# Tuning a minibinder against an EthD domain-containing protein

The starting design was a helical minibinder of 75 residues, modelled against an EthD domain-containing protein from leotiomyceta.

Target sequence: MAASNPSRQLLCLTMLGYKKPGLTEEELCSFQVCQHSQLVCGLMEKYGVVRYSITHNAAKPMNLLPRVFDPKYVEFSDYDFIVQIIIPNLDVFFALKEDPVYQERVAMDHLNFADRSSPSRKTRMSLGYVHEIIRDGKVVYVDAVEPECQIYNNLLSDQGKFIAADA

Starting binder: HLTEAQRRALRIAERILEVAREEGDEEATRQLEAFLAGDPDAAEELIEESLRGTYGFTPANVERIKRDAIEAVRQ

The two are predicted to dock like this:
């Protein structure tokens, strides 16, 4: 088992949401960054959240997307915010949500900024495996070549250095 | 005598009432005011729906908090 990966595979919860009707972009940012995140960040640290980030899809940066990508071939998102929470396993979320302070102060706080006006504007969620390729401007990808991947490389006869899953 | 869990459940119900008032939801406000005034049957479905709609609570939390709030009002 050459190059086996001893590190645990991190998980990322991604939330895609819409701002509450009547909020400005600035008010959404203030609620999420200056208020909500400050309520929860100490608890997240306590229970072992690895990373917590909030992205605001404000009009100014969103209006620049057509300079880089052709809207004929891609669709630009209409979500107002993206939350990403990286954890080592789901026990972090269960512990966090059982905390009495979380239940009283944090669990309902999204009502101050998230749209609940219709089913089509519900927050969407995904949970996935993290594969970190570049961190802080540096390539950090660890090539964990499985013996099976090496077998495919040999069977395909190309001596290339990358063993793609599509081989 | 209310347990700490029951007191917490009542505070959560009070937050649901605050949200209902801010949103101008007169029926939800009426149900929660009746509930907090002592009618344990007044807002059970509304409390459950509000807790489920916040995604800050697990399904188990929703059931426990709802039960705790109802028991607190009955006392």
């Amino acid at each position: 088992m050459a190059a086996s990966n001893p590190s645990r595979q991190l998980l990322c919860l991604t939330m895609l949401g819409y701002k509450k009707p009547g909020l400005t972009e600035e008010e959404l940012c203030s609620f999420q960054v200056c208020q909500h995140s400050q309520l929860v960040c100490g608890l997240m640290e306590k229970y072992g959240v690895v990373r917590y980030s909030i992205t605001h899809n404000a009009a100014k940066p969103m209006n620049l997307l057509p300079r880089v990508f052709d809207p004929k071939y891609v669709e630009f998102s209409d979500y107002d915010f993206i939350v990403q929470i990286i954890i080592p396993n789901l026990d972090v979320f269960f512990a966090l949500k059982e905390d009495p302070v979380y239940q009283e102060r944090v669990a309902m706080d999204h009502l101050n900024f998230a749209d609940r006006s219709s089913p089509s504007r519900k927050t969407r969620m995904s949970l996935g495996y993290v594969h970190e390729i570049i961190r802080d401007g540096k390539v950090v990808y660890v090539d964990a070549v499985e013996p099976e991947c090496q077998i495919y490389n040999n069977l395909l006869s190309d001596q290339g250095k990358f063993i793609a899953a599509d081989a | 005598h209310l347990t700490e869990a029951q007191r917490r459940a009542l505070r959560i119900a009070e937050r649901i009432l605050e949200v209902a008032r801010e949103e101008g939801d007169e029926e939800a406000t009426r149900q929660l005011e009746a509930f907090l005034a002592g009618d344990p049957d007044a807002a059970e479905e509304l409390i459950e729906e509000s807790l489920r709609g916040t995604y800050g609570f697990t399904p188990a939390n929703v059931e426990r908090i709802k039960r705790d709030a109802i028991e607190a009002v009955r006392q």

The binder's first helix lay against a helical stretch of the target, with R8, I12, R15, I16 and V19 facing target P100, Q103, E104, M108 and L111. Binder R11 and E23 formed salt bridges with target E104 and R116. A binder loop spanning T54 to T58 sat against the same stretch, and its Y55 also reached target strand residues M15 and M125. From the fourth helix, N61 and R64 met target E98.

All structures and binding outcomes here were computed, not measured. Each variant was built on the incumbent, the best design so far, and compared with it.

## 1. G56S + I65V

The prediction for G56S + I65V was unfavorable. Binder loop residue G56 had made a backbone hydrogen bond to target K97, while I65, in the fourth helix, only grazed target Q103. The variant could not be placed reliably. Serine may have restricted a bend that glycine allowed, but the two replacements could not be separated.

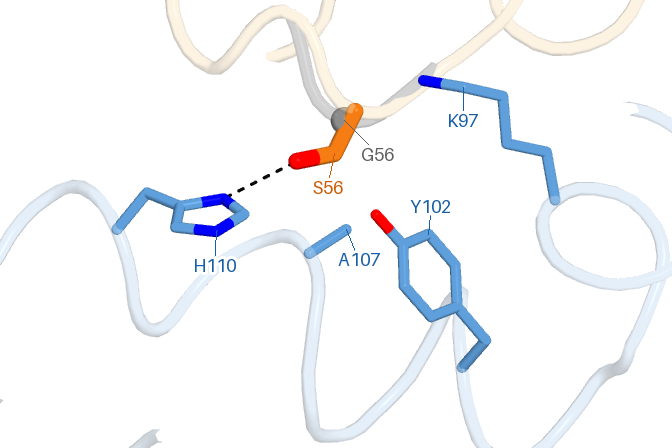
G56S beside target K97, Y102, A107 and H110, with the old side chain gray, the new one orange and target residues blue. The close-ups each come from a single predicted structure, whose polar contacts are dashed; the discussion ignores those that don't recur across predictions.

## 2. F57Y

The F57Y variant seemed, in the model, to bind more strongly than the incumbent. The loop phenylalanine had rested on target Q103, A107 and M108. Tyrosine kept that packing and added a hydrogen bond to the Q103 backbone, while binder I12 gained contact with target E104. The hydroxyl probably helped by anchoring an already well-placed ring. F57Y was carried forward.

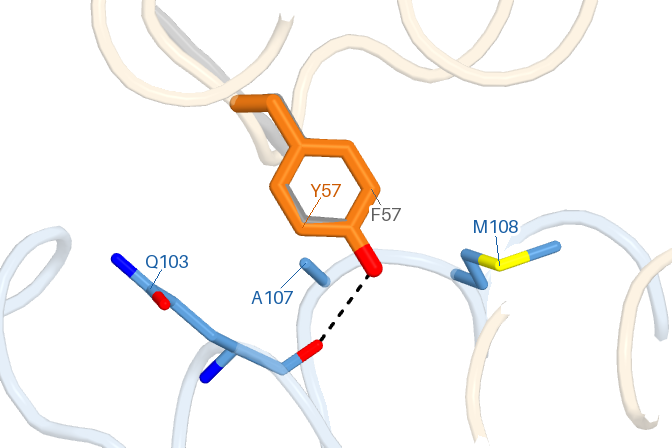
F57Y beside target Q103, A107 and M108.

## 3. G56I

G56I was predicted to engage the target far less strongly than the incumbent did. The glycine had only brushed target K97, Y102 and A107, yet isoleucine left the binder without a dependable pose. A branched side chain probably suited this loop's backbone poorly. A residue with little direct contact can still shape an interface.

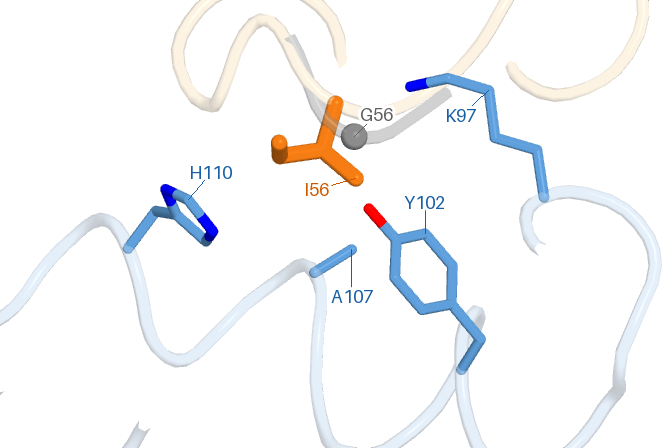
G56I beside target K97, Y102, A107 and H110.

## 4. E23S + Y57W + N61H

The computed verdict on E23S + Y57W + N61H was strongly unfavorable. The replacements removed the charge paired with target R116, the hydroxyl at the target Q103 backbone, and the amide bonded to target E98. No credible arrangement emerged, and any of the three could have been responsible.

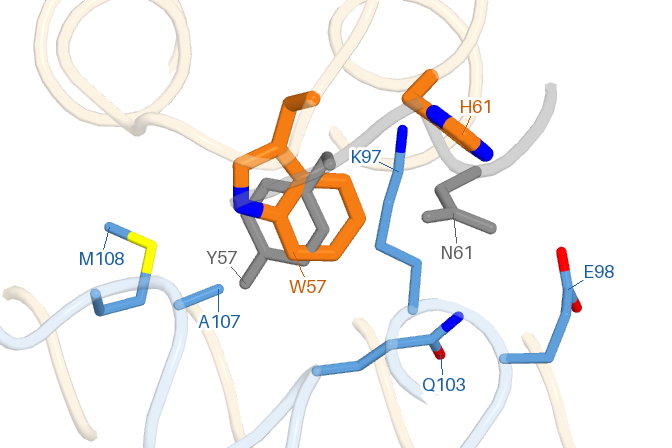
Y57W and N61H beside target K97, E98, Q103, A107 and M108.

## 5. R15S + Y55F

R15S + Y55F appeared to weaken predicted binding. Binder S15 still touched target M108, and F55 kept the tyrosine's packing on target M15, H110, T123 and M125, along with its backbone bond to K97. Binder T54 lost target M108, but I12 gained packing and E23 gained a salt bridge to target K20. These contacts did not explain the decline.

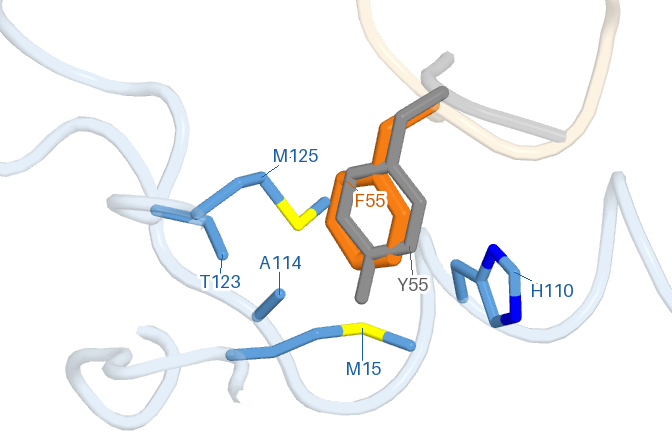
Y55F beside target M15, H110, A114, T123 and M125.

## 6. R11S + N61I

The R11S + N61I variant engaged the target more strongly in the prediction. Binder S11 hydrogen-bonded to target E104 in place of the arginine's salt bridge, and binder R7 took up the charge pairing, although binder E4 also came near that like charge. I61 traded a hydrogen bond to target E98 for packing on K97, E98 and Q103. Binder T54 and T58 lost some packing. Neither replacement could be credited alone, and both entered the incumbent.

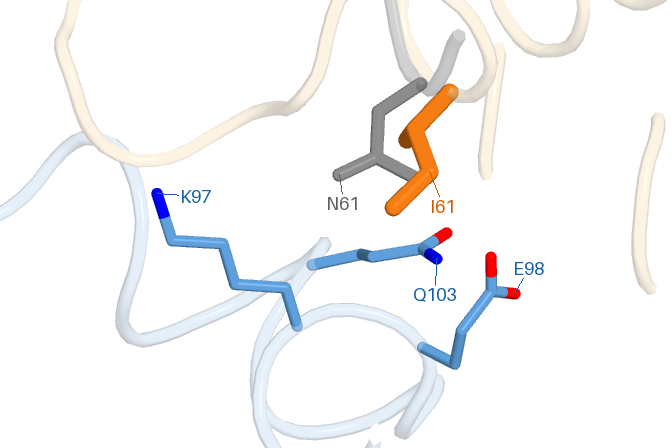
N61I beside target K97, E98 and Q103.

## 7. Y55R + I65S

For Y55R + I65S, the forecast was strongly unfavorable, and the binder's position became uncertain. Y55 had lain against target M15, H110, T123 and M125, where the methionines would plausibly favor a ring over a charged group. However, I65S also put a small polar residue into the fourth helix and may have disturbed the fold.

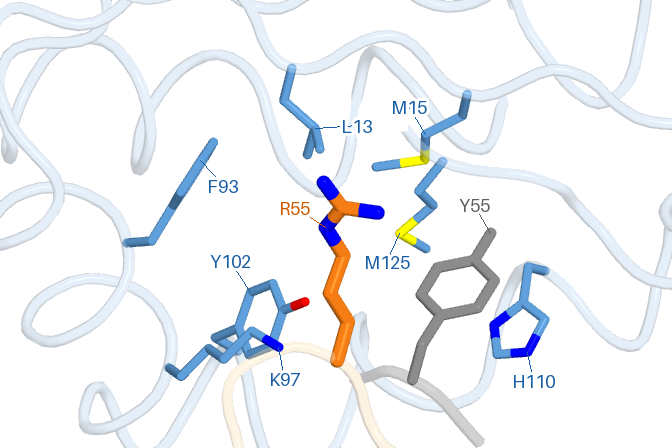
Y55R, laid onto the earlier design's pose, among target L13, M15, F93, K97, Y102, H110 and M125.

## 8. I12K + E23R + I65T

I12K + E23R + I65T looked far weaker than the incumbent in the model, which found no trustworthy placement. Binder I12 had packed on target E104, and I65 had skimmed target Q103. E23R put a positive charge where the binder had paired with target R116. Repulsion was plausible, as was the loss of two hydrophobic helix residues.

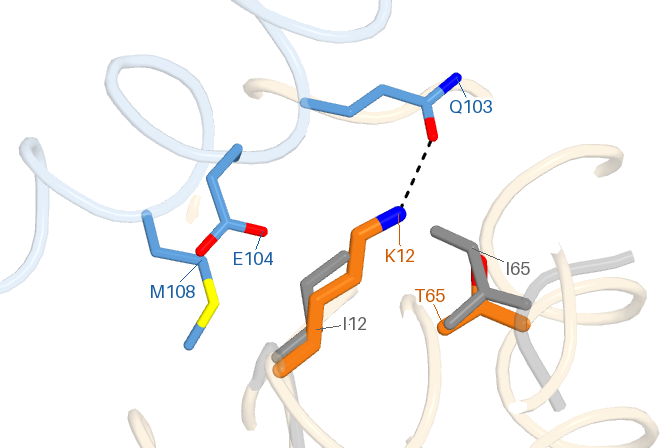
I12K and I65T beside target Q103, E104 and M108.

## 9. E22W + I61L

E22W + I61L was expected to hold the target less firmly. Binder E22 had made no lasting contact, and tryptophan only grazed target K20 and N112. L61 kept target K97 but lost E98 and Q103, while binder G56 regained its backbone bond to K97. The reduced packing may have mattered, though leucine was not tested alone.

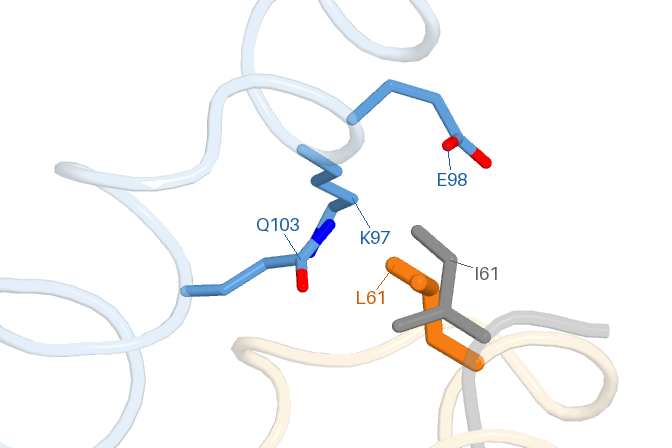
I61L beside target K97, E98 and Q103.

## 10. R52L + Y55F + Y57F

R52L + Y55F + Y57F was strongly disfavored in the prediction. Binder position 52 stayed clear of the target, but both loop rings shifted. F55 left the methionine-containing patch for target A107 and M108. F57 lost the bond to the target Q103 backbone and packed on Y102, Q103 and A107. The hydroxyls may have helped hold the loop in register, although R52L could also have contributed.

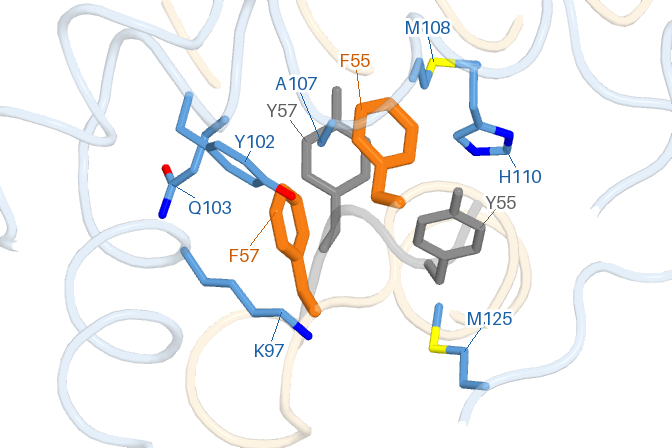
Y55F and Y57F beside target K97, Y102, Q103, A107, M108, H110 and M125.

## 11. E23W

The E23W variant seemed to bind less strongly, according to the model. Tryptophan in the first helix spread over target K20, P21, R116 and S117, but gave up the salt bridge with R116. This single replacement suggested that, beside these polar loops, a complementary charge was worth more than broader packing.

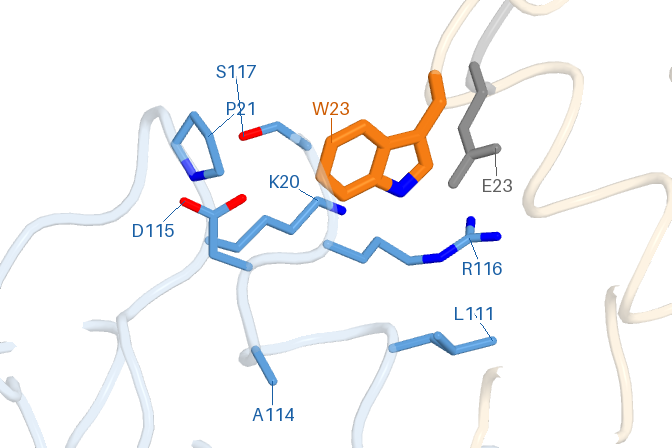
E23W beside target K20, P21, L111, A114, D115, R116 and S117.

## 12. Y55W + G56Q + I61K

Y55W + G56Q + I61K engaged the target far more weakly in the computation. Binder Q56 hydrogen-bonded to target K97, Y102 and H110, and K61 formed a salt bridge with target E98. However, W55 lost target M15 and the backbone bond to K97, binder R64 lost its bridge to E98, and Y57 lost packing on target Q103. The new polar contacts apparently did not make up for disturbing the existing ones.

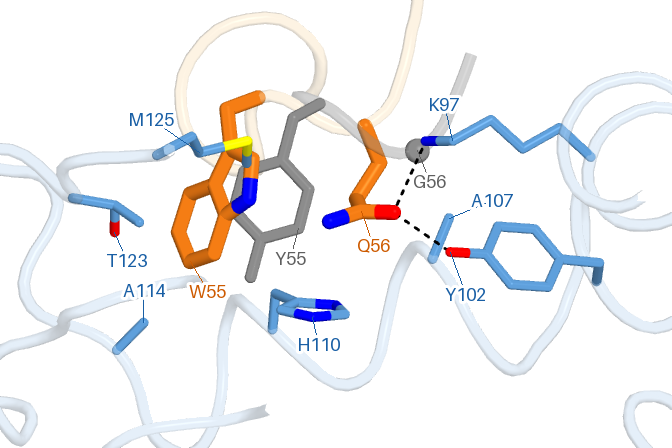
Y55W and G56Q beside target K97, Y102, A107, H110, A114, T123 and M125.

## 13. V19L + Y57S

The predicted effect of V19L + Y57S was sharply unfavorable, with no well-defined complex. Binder V19 had only lightly touched target L111, whereas Y57 had covered target Q103, A107 and M108. Serine kept a hydroxyl but lacked the ring's reach and surface, making it the likelier, though unproven, cause.

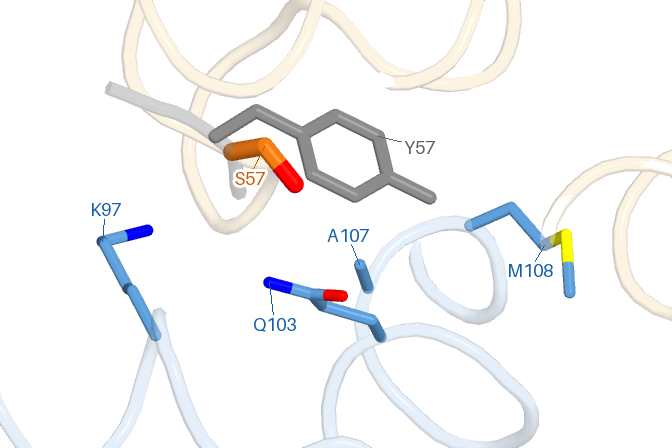
Y57S beside target K97, Q103, A107 and M108.

## 14. Y57E

Y57E appeared to bind far less strongly in the model, and no pose could be trusted. Glutamate removed the ring and brought a charge toward nonpolar target A107 and M108. Its carboxylate also could not normally donate a hydrogen bond as tyrosine could. This lone replacement supported the need for an aromatic residue here.

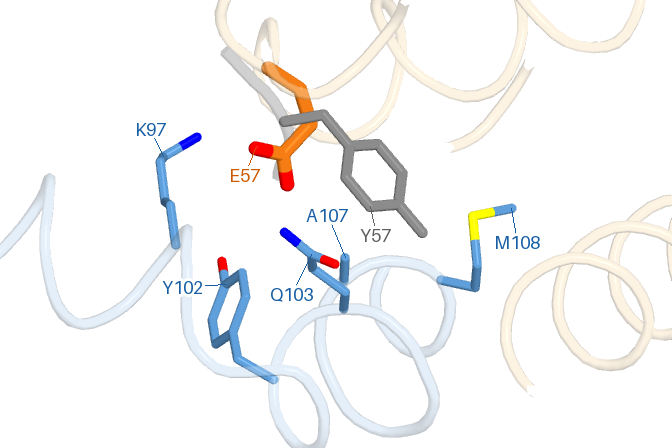
Y57E beside target K97, Y102, Q103, A107 and M108.

## 15. I16L + T54I + I61N

I16L + T54I + I61N was predicted to engage the target more strongly than the incumbent did. Binder L16 kept contact with target M108. T54 had packed only on target H110, and isoleucine added M108, plausibly a good match for a greasier side chain. The restored N61 again hydrogen-bonded to target E98, and binder T58 regained target K97. All three replacements were kept, with their separate contributions unresolved.

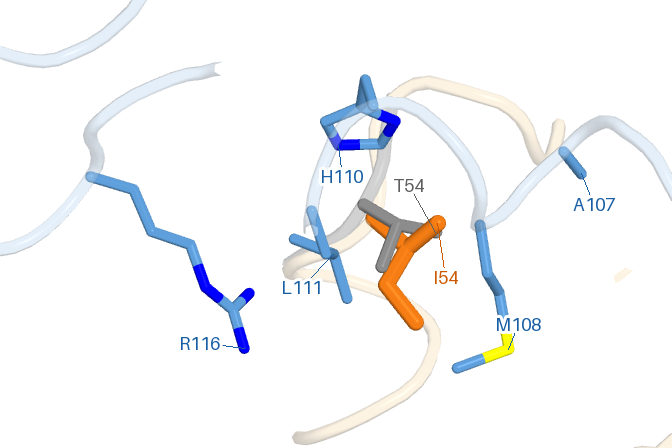
T54I beside target A107, M108, H110, L111 and R116.

## The resulting design

The best design carried R11S + I16L + T54I + F57Y, with position 61 back at its original asparagine. Its interface was modelled with confidence, and its predicted binding was far better than the starting design's.

Final binder: HLTEAQRRALSIAERLLEVAREEGDEEATRQLEAFLAGDPDAAEELIEESLRGIYGYTPANVERIKRDAIEAVRQ

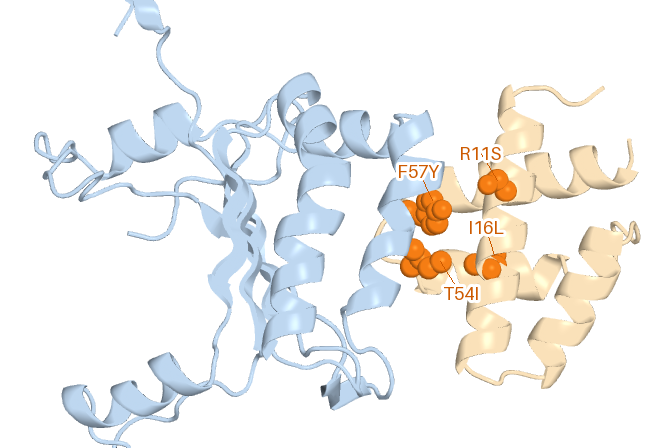
The final complex, with the target pale blue, the binder pale orange and side chains that differ from the start as orange spheres.

## What this target wants from a binder

The predictions favored a binder loop with tyrosines on either side of G56. Y57 had the clearest support, packing on target Q103, A107 and M108 while bonding to the Q103 backbone. Y55 covered target M15, H110, T123 and M125, and every variant that changed it fared worse, though always alongside other replacements.

Around the loop, the favored design set hydrophobic L16 and I54 against target M108, and V19 against target L111. Polar partners lined the edges: binder E23 for target R116, R7 and S11 for target E104, and N61 and R64 for target E98. Isoleucine also appeared at binder position 61 in an improved variant, so that choice remained open.

The predictions argued against replacing binder G56, removing the ring at 57, or trading the charge at 23 for bulk. More tentatively, they favored leaving binder I65 alone, since every variant that altered it declined.